# Changing a nanobody against a bacterial stress-response A/B barrel protein

The target is a bacterial stress-response A/B barrel domain-containing protein.

Target sequence: MINHIVLLKCRADIAEQQLSNLFCSLHDLVEKIPGLQSCTSGSNCSPEGMNRGYSHAFYMHFCSEQSRDAYLTHPQHEQVKLLIADALEKTKDNLLVMDF

Starting nanobody, numbered sequentially along the chain: QVQLVESVGGLVQPGDSLRLSCAASGPGPDPISYAWFRQVPGKEREFVSHIRHRDKTYYADSVEGRFTISRDSAKRTVYLQMNTLAPEDTAAYYCAASWTLTKDYYRPELYDSWGQGTLVTVSS

Co-folded model of the target and the binder:
């Protein structure tokens, strides 16, 4: 079982519709990618002020390491990566990924 | 968190129709899915219907063909049209919302926000 956590620094000028399309497209993957069991997403709502500029997140649950690896190169995931790239700030550390 | 408020239910006769609505309010992103559950006192909540992004819908076998879930994104409102009501449909009806998409949409534990519930009584 793999928990795939992604934190994003989204551009301050990004349109609400563009963000909605990105996250809907991420959620679509649950039905398209074998072994992807769930996707959760949202904007930072922590009052602690410790988000370090990361404004949004998504979290995916995979049934196996093999299904996570297949996801990373899946054509449907590759299409969503373009949407992610367009949503991000143009900074070096705009994306943080942790699997466990 | 988004707050959910159901419309007033009612007392109806067998064969009648009733439409429930559930309005979402509050800050933050819209839920990825909504559902209706129902509960008879002393029993577990029972899945009724689910709608997710792109308006894909699912129904419990007991209501399929009689009930229709729909939504209006502009009004942030989900609806349950209940046709051909029978006494076994008598229950408290709850709307629920989730920001997680999963294949197990029928499980109450997957929903993060719940309405207060509204009573629907179909006379016997």
């Amino acid at each position: 079982m793999i928990n795939h956590i992604v934190l994003l620094k989204c551009r301050a000028d990004i349109a609400e519709q563009q963000l909605s399309n990105l996250f809907c497209s991420l959620h679509d993957l649950v039905e398209k990618i074998p072994g992807l069991q769930s996707c959760t997403s949202g904007s930072n709502c922590s009052p602690e002020g410790m988000n370090r500029g990361y404004s949004h997140a998504f979290y995916m649950h995979f049934c196996s390491e093999q299904s996570r690896d297949a996801y990373l190169t899946h054509p449907q995931h590759e299409q969503v990566k373009l949407l992610i790239a367009d949503a991000l700030e143009k900074t070096k550390d705009n994306l943080l990924v942790m699997d466990f | 968190q988004v707050q959910l408020v159901e419309s007033v239910g009612g007392l109806v006769q067998p064969g009648d129709s009733l439409r429930l609505s559930c309005a979402a309010s509050g800050p933050g992103p819209d839920p990825i899915s909504y559902a209706w559950f129902r509960q008879v006192p002393g029993k577990e909540r029972e899945f009724v219907s689910h709608i997710r992004h792109r308006d894909k819908t699912y129904y419990a076998d007991s209501v399929e063909g009689r009930f229709t879930i729909s939504r209006d994104s502009a009004k942030r409102t989900v609806y349950l049209q209940m046709n051909t009501l029978a006494p076994e449909d008598t229950a408290a009806y709850y709307c629920a919302a989730s920001w997680t998409l999963t294949k197990d949409y029928y499980r109450p534990e997957l929903y993060d926000s719940w309405g207060q519930g509204t009573l629907v009584t179909v006379s016997s």

All structures and outcomes here are computed predictions, not laboratory measurements.

## Trp99Ser/Leu101Ser

Is Trp99Ser/Leu101Ser expected to bind better than the starting design?

Prediction: Yes, by a wide margin, and it becomes the current lead.

In the binder's CDR3, Leu101 rests against target His27 and Val30. Ser101 gives up Val30 but hydrogen-bonds to His27, keeping the backbone bond to target Cys39. Position 99 only grazes the target before and after. A polar partner for His27 may help, as may shedding tryptophan's bulk, but the effects cannot be separated.

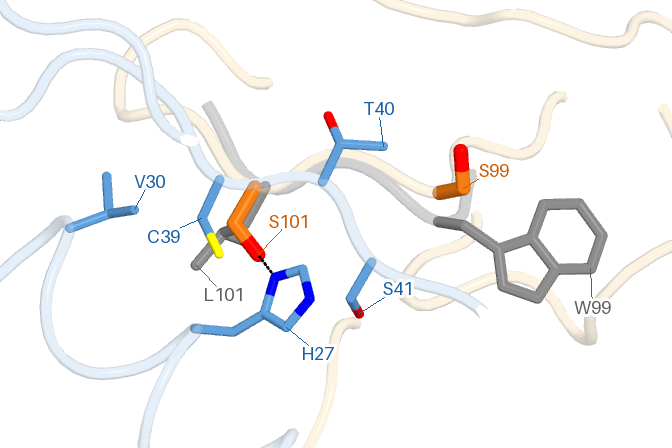
Trp99Ser/Leu101Ser near target His27, Val30 and Cys39 to Ser41, with old side chains gray, new ones orange and target residues blue. In every panel, a dashed line is a polar contact in that particular model; the text follows the consensus of the predictions, so the two can differ.

## Lys103Arg

How does predicted affinity respond to Lys103Arg?

Prediction: It rises, and this variant becomes the current lead.

Lys103 in CDR3 only brushes target Val30 and Gln37. Arginine lies against Val30 and hydrogen-bonds to the target backbone at Val30 and Leu36. The charge is unchanged, so the gain probably comes from its longer reach and additional hydrogen-bond donors.

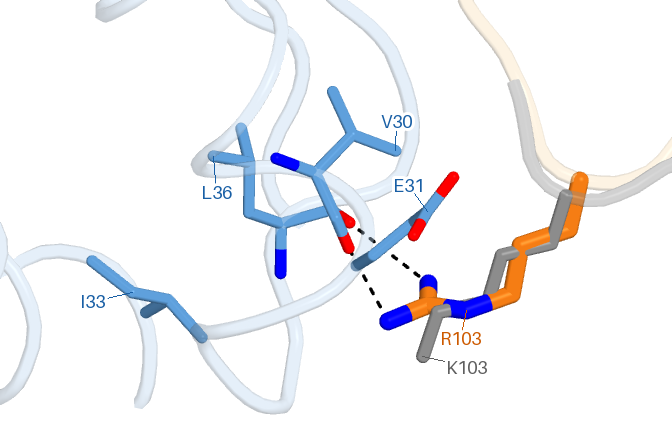
Lys103Arg beside target Val30, Glu31, Ile33 and Leu36.

## Ile32Asp

Does Ile32Asp raise, lower or preserve predicted binding?

Prediction: It lowers it, so Ile32 stays.

This CDR1 position touches target His27 with either side chain. Aspartate gains no hydrogen bond there, so it may pay the cost of shielding a charge from water while offering less nonpolar surface to the ring.

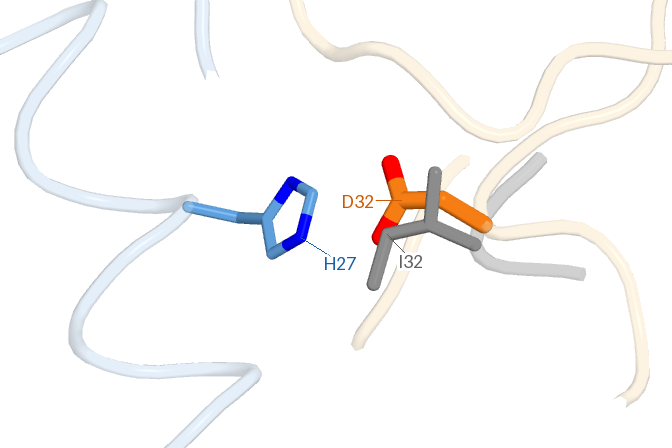
Ile32Asp beside target His27.

## Ser99Asp/Arg103Leu

Is Ser99Asp/Arg103Leu expected to outperform the current lead?

Prediction: No, it underperforms and is dropped.

In the current lead, Ser99 has a backbone hydrogen bond with target Ser41, which aspartate keeps. Leu103 still contacts target Val30 but cannot make arginine's bonds to the target backbone. That loss, the new charge at 99, or both could be responsible.

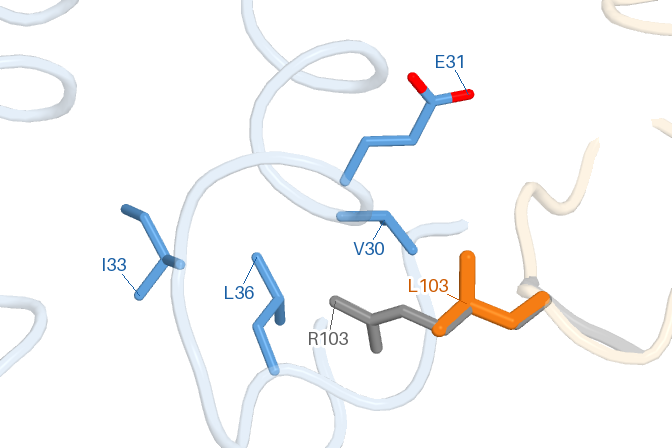
Arg103Leu beside target Val30, Glu31, Ile33 and Leu36.

## Arg52Asn/Arg103Gln

What happens to predicted affinity with Arg52Asn/Arg103Gln?

Prediction: It falls, and neither change is kept.

Arg52 in CDR2 forms a salt bridge with target Glu31, which the shorter, neutral asparagine scarcely reaches. Gln103 loses the bonds to the target backbone and only skims Val30, Glu31 and Gln37. Two sites lose contacts together, so neither can be singled out.

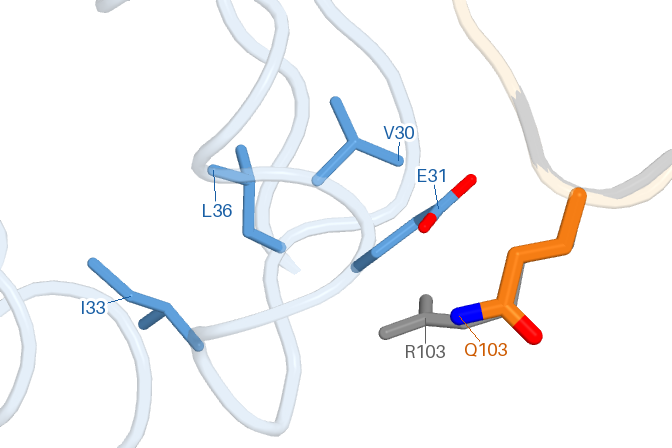
Arg103Gln near target Val30, Glu31, Ile33 and Leu36.

## Arg54Leu

Does Arg54Leu strengthen, weaken or preserve predicted binding?

Prediction: It weakens it sharply, and Arg54 stays.

Arg54 in CDR2 lies against Asp28 on the target's helix and forms a salt bridge with it. Leucine makes no lasting contact. Binder Ile32 and His53 pick up contacts with target Cys24 and Asp28 respectively, but these apparently cannot replace the charge pair.

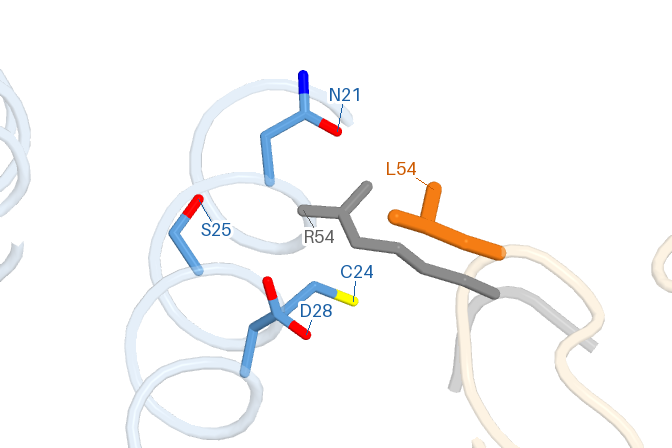
Arg54Leu near target Asn21, Cys24, Ser25 and Asp28.

## Arg52Leu

Is Arg52Leu expected to bind better than the current lead?

Prediction: No, it does worse and is set aside.

The salt bridge with target Glu31 gives way to a glancing contact, although binder His53 gains a hydrogen bond to the backbone of target Cys24. The lost bridge need not be the cause: a nonpolar side chain may simply sit poorly beside a charged glutamate.

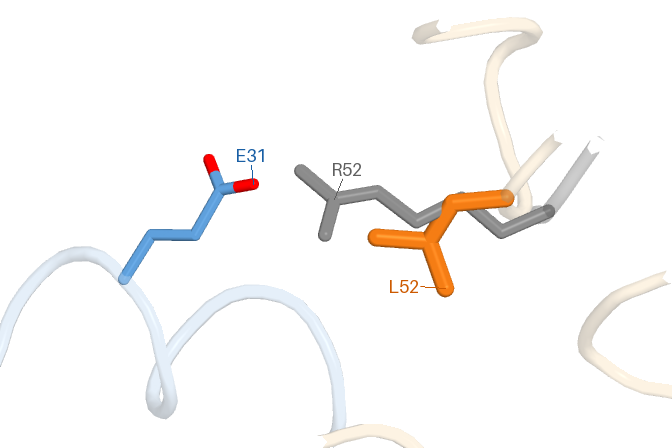
Arg52Leu beside target Glu31.

## Arg52Asp

How does Arg52Asp affect predicted affinity?

Prediction: It holds about steady, and the current lead keeps Arg52.

Aspartate removes the salt bridge and puts a negative charge near target Glu31, which would normally be unfavorable. The contacts do not explain this tolerance. Taken with the leucine result, it suggests that polarity matters more here than the bridge.

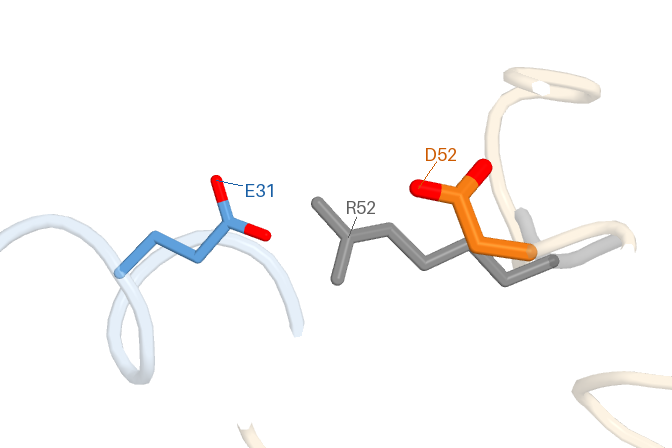
Arg52Asp beside target Glu31.

## Arg54Gly/Arg103Tyr

Does Arg54Gly/Arg103Tyr raise, lower or preserve predicted binding?

Prediction: It lowers it greatly, and both arginines stay.

These changes remove the side chains that pair with target Asp28 and bond to the target backbone at Val30 and Leu36. The variant has no reliable modelled placement on the target, so its contacts cannot be read. Losing Arg54 could be enough, judging by Arg54Leu.

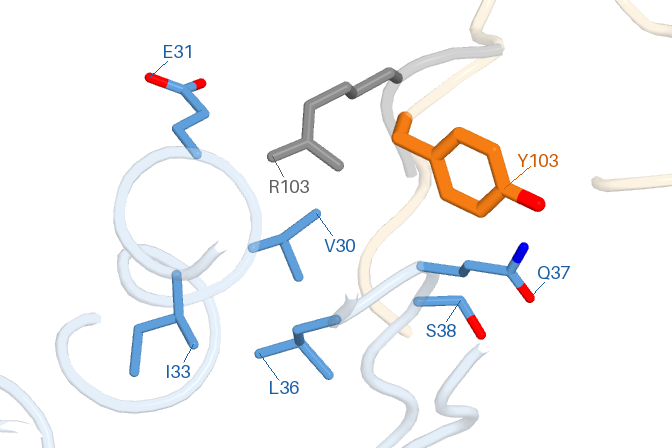
Arg103Tyr, with the variant overlaid on the earlier design's pose, near target Val30, Glu31, Ile33 and Leu36 to Ser38.

## Gly28Trp/Arg54Tyr

Is Gly28Trp/Arg54Tyr expected to outperform the current lead?

Prediction: No, it falls far short and is discarded.

Binder position 28, in CDR1, stays clear of the target as glycine or tryptophan. Tyr54 rests on target Cys24 and Asp28 but makes no salt bridge. Touching Asp28 seems a poor substitute for complementing its charge, though replacing a flexible glycine could also matter.

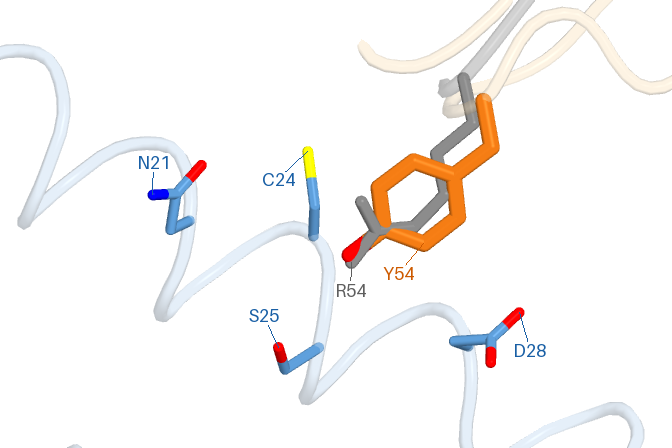
Arg54Tyr near target Asn21, Cys24, Ser25 and Asp28.

## Ile32Asn/Arg54Tyr

What happens to predicted affinity with Ile32Asn/Arg54Tyr?

Prediction: It falls steeply, leaving the current lead in place.

Asn32 touches target His27, as isoleucine does. Tyr54 contacts target Asn21 and Cys24 and hydrogen-bonds to Asn21. Target Asp28 loses both its salt bridge and its hydrogen bond from binder His53. This plausibly outweighs the new bond, though Asn32 may contribute to the drop.

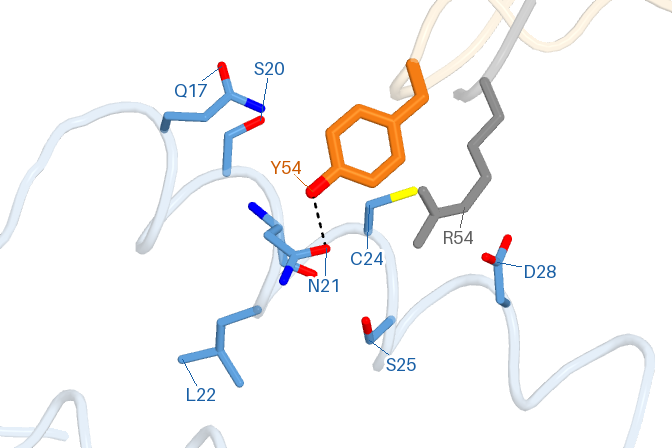
Arg54Tyr near target Asn21, Cys24, Asp28 and their neighbors.

## Pro31Ile/Arg52Asn/His53Tyr

Does Pro31Ile/Arg52Asn/His53Tyr raise, lower or preserve predicted binding?

Prediction: It raises it, and all three changes enter the current lead.

His53 in CDR2 contacts target Cys24 and His27 and hydrogen-bonds to Asp28. The larger tyrosine keeps these interactions, lies against Asp28 too, and adds bonds to the backbone of His27 and Asp28. Asn52 loses contact with target Glu31.

Binder position 31 stays off the target, but neighboring Asp30 now touches target Gly42 and hydrogen-bonds to Ser43 and its backbone, perhaps because removing proline frees CDR1. Either set of new contacts could explain the gain, and no change can be credited alone.

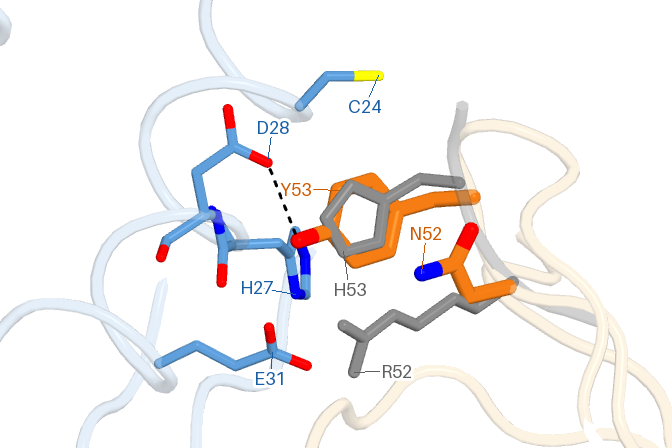
His53Tyr and Arg52Asn near target Cys24, His27, Asp28 and Glu31.

## Ser33Thr/Asp55Gly

Is Ser33Thr/Asp55Gly expected to bind better than the current lead?

Prediction: No, it is about on par and is not adopted.

Neither position, in CDR1 and CDR2 respectively, holds a contact before or after. Nearby, binder Tyr53 loses its hydrogen bonds to target His27 and Asp28 but touches Phe23. Target Glu31 gains a salt bridge from binder Lys56 and a hydrogen bond from Tyr58. These shifts may roughly cancel.

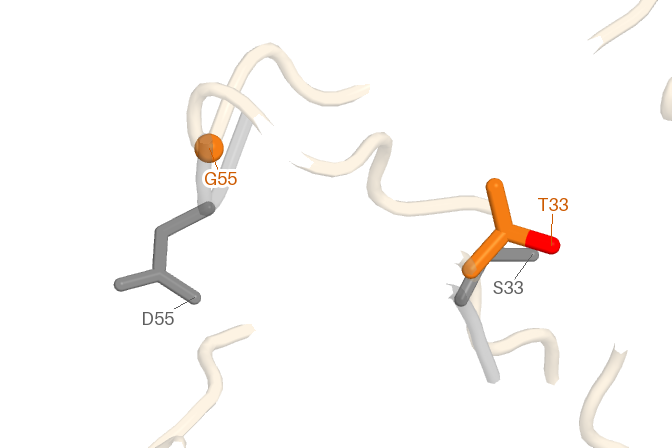
Ser33Thr/Asp55Gly, with no target residue near enough to draw.

## Asp30Val/Ser99Asn

How does predicted affinity respond to Asp30Val/Ser99Asn?

Prediction: It falls a long way, so neither change is kept.

Valine cannot make Asp30's hydrogen bonds to target Ser43 and also loses the contact with Gly42. Asn99 keeps the backbone bond with target Ser41 and adds another bond to that residue's backbone. Meanwhile, binder Arg54 no longer lies snugly against target Cys24 and Asp28. Losing the CDR1 anchor is a plausible cause, but Asn99 may share the blame.

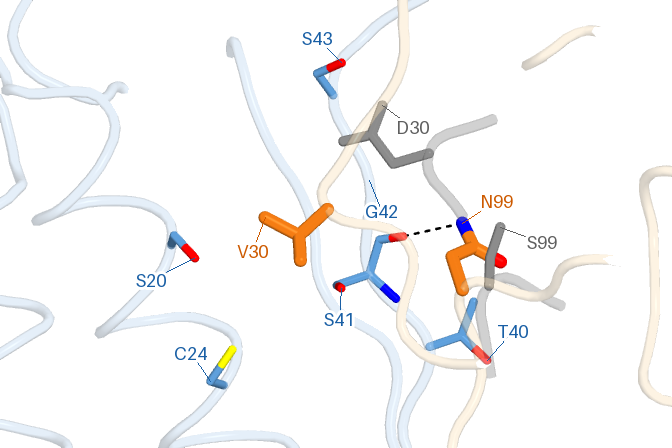
Asp30Val/Ser99Asn near target Cys24 and Thr40 to Ser43.

## Tyr53Thr/Arg54Gly

Does Tyr53Thr/Arg54Gly strengthen, weaken or preserve predicted binding?

Prediction: It weakens it greatly, and the variant is dropped.

Both CDR2 side chains shrink, losing tyrosine's hydrogen bonds and arginine's salt bridge. Thr53 contacts only target Cys24, which Gly54 merely grazes. Binder Ser101 also loses one bond to the backbone of target Cys39. A new bond from binder Tyr58 to target Glu31 apparently cannot make up for the lost grip on the helix.

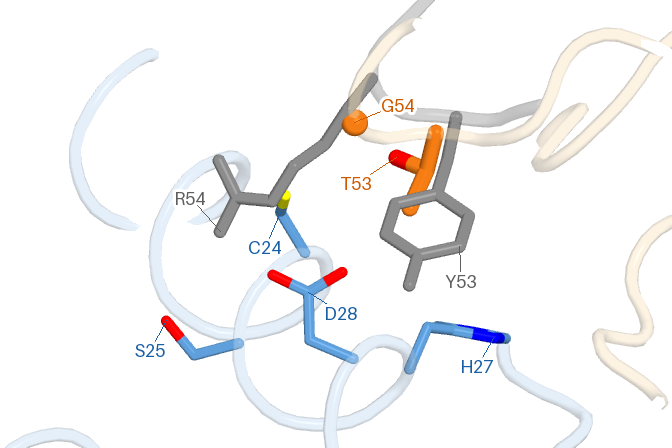
Tyr53Thr/Arg54Gly near target Cys24, Ser25, His27 and Asp28.

## Ser101Thr/Arg103Pro

Is Ser101Thr/Arg103Pro expected to outperform the current lead?

Prediction: No, it performs about equally, and the current lead stands.

Thr101 keeps the hydrogen bond to target His27 and the backbone pairing with Cys39, loses a second bond to Cys39, and adds contact with Val30. Pro103 touches target Val30 without arginine's hydrogen bonds. Threonine's extra methyl group or a stiffer loop may compensate, so those bonds appear helpful but replaceable.

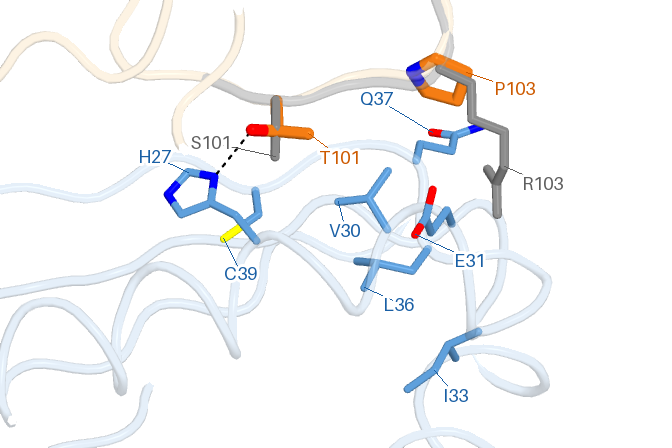
Ser101Thr/Arg103Pro near target His27, Val30, Leu36 and Cys39.

## The final design

The best design overall carries Pro31Ile/Arg52Asn/His53Tyr/Trp99Ser/Leu101Ser/Lys103Arg. It is predicted to bind far better than the starting nanobody, and its interface is modelled with confidence.

Final sequence: QVQLVESVGGLVQPGDSLRLSCAASGPGPDIISYAWFRQVPGKEREFVSHINYRDKTYYADSVEGRFTISRDSAKRTVYLQMNTLAPEDTAAYYCAASSTSTRDYYRPELYDSWGQGTLVTVSS

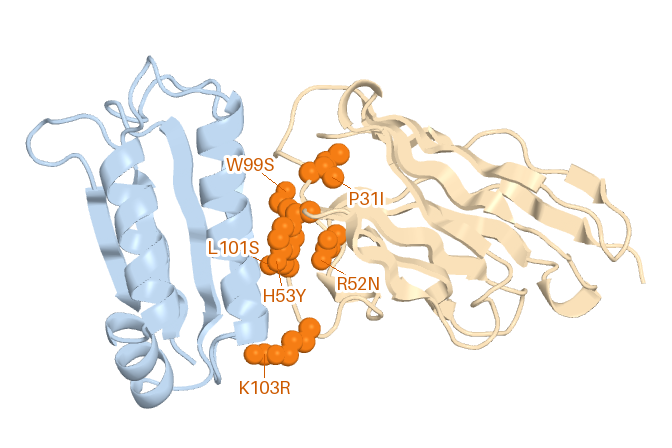
The final complex, with the target pale blue, the binder pale orange and the side chains that differ from the start as orange spheres.

## What this target wants from a binder

The predictions favor a binder that grips both the target's helix from Cys24 to Glu31 and its strand from Gln37 to Ser43.

On the helix, the clearest preference is for binder Arg54 paired with target Asp28, since every variant replacing it is predicted to bind far worse. Beside it, the best design has an aromatic hydrogen-bond donor, Tyr53, and nonpolar Ile32 against target His27. Position 52 accepts several polar residues, and its salt bridge to target Glu31 appears dispensable.

Along the strand, binder Ser99, Ser101 and Thr102 bond to the target backbone at Ser41, Cys39 and Gln37, while Thr100 bonds to target Thr40. The predictions favor small serine at 99 together with a hydroxyl at 101 for target His27. Binder Asp30 supplies hydrogen bonds to target Ser43. At 103, arginine is favored over lysine, though proline is tolerated alongside Thr101.

The predictions argue against uncharged replacements at 54, aspartate at 32 and leucine at 52. Valine at 30, aspartate or asparagine at 99, and leucine, glutamine or tyrosine at 103 also appear only in poorer variants, but always with another change, so those cautions are less certain.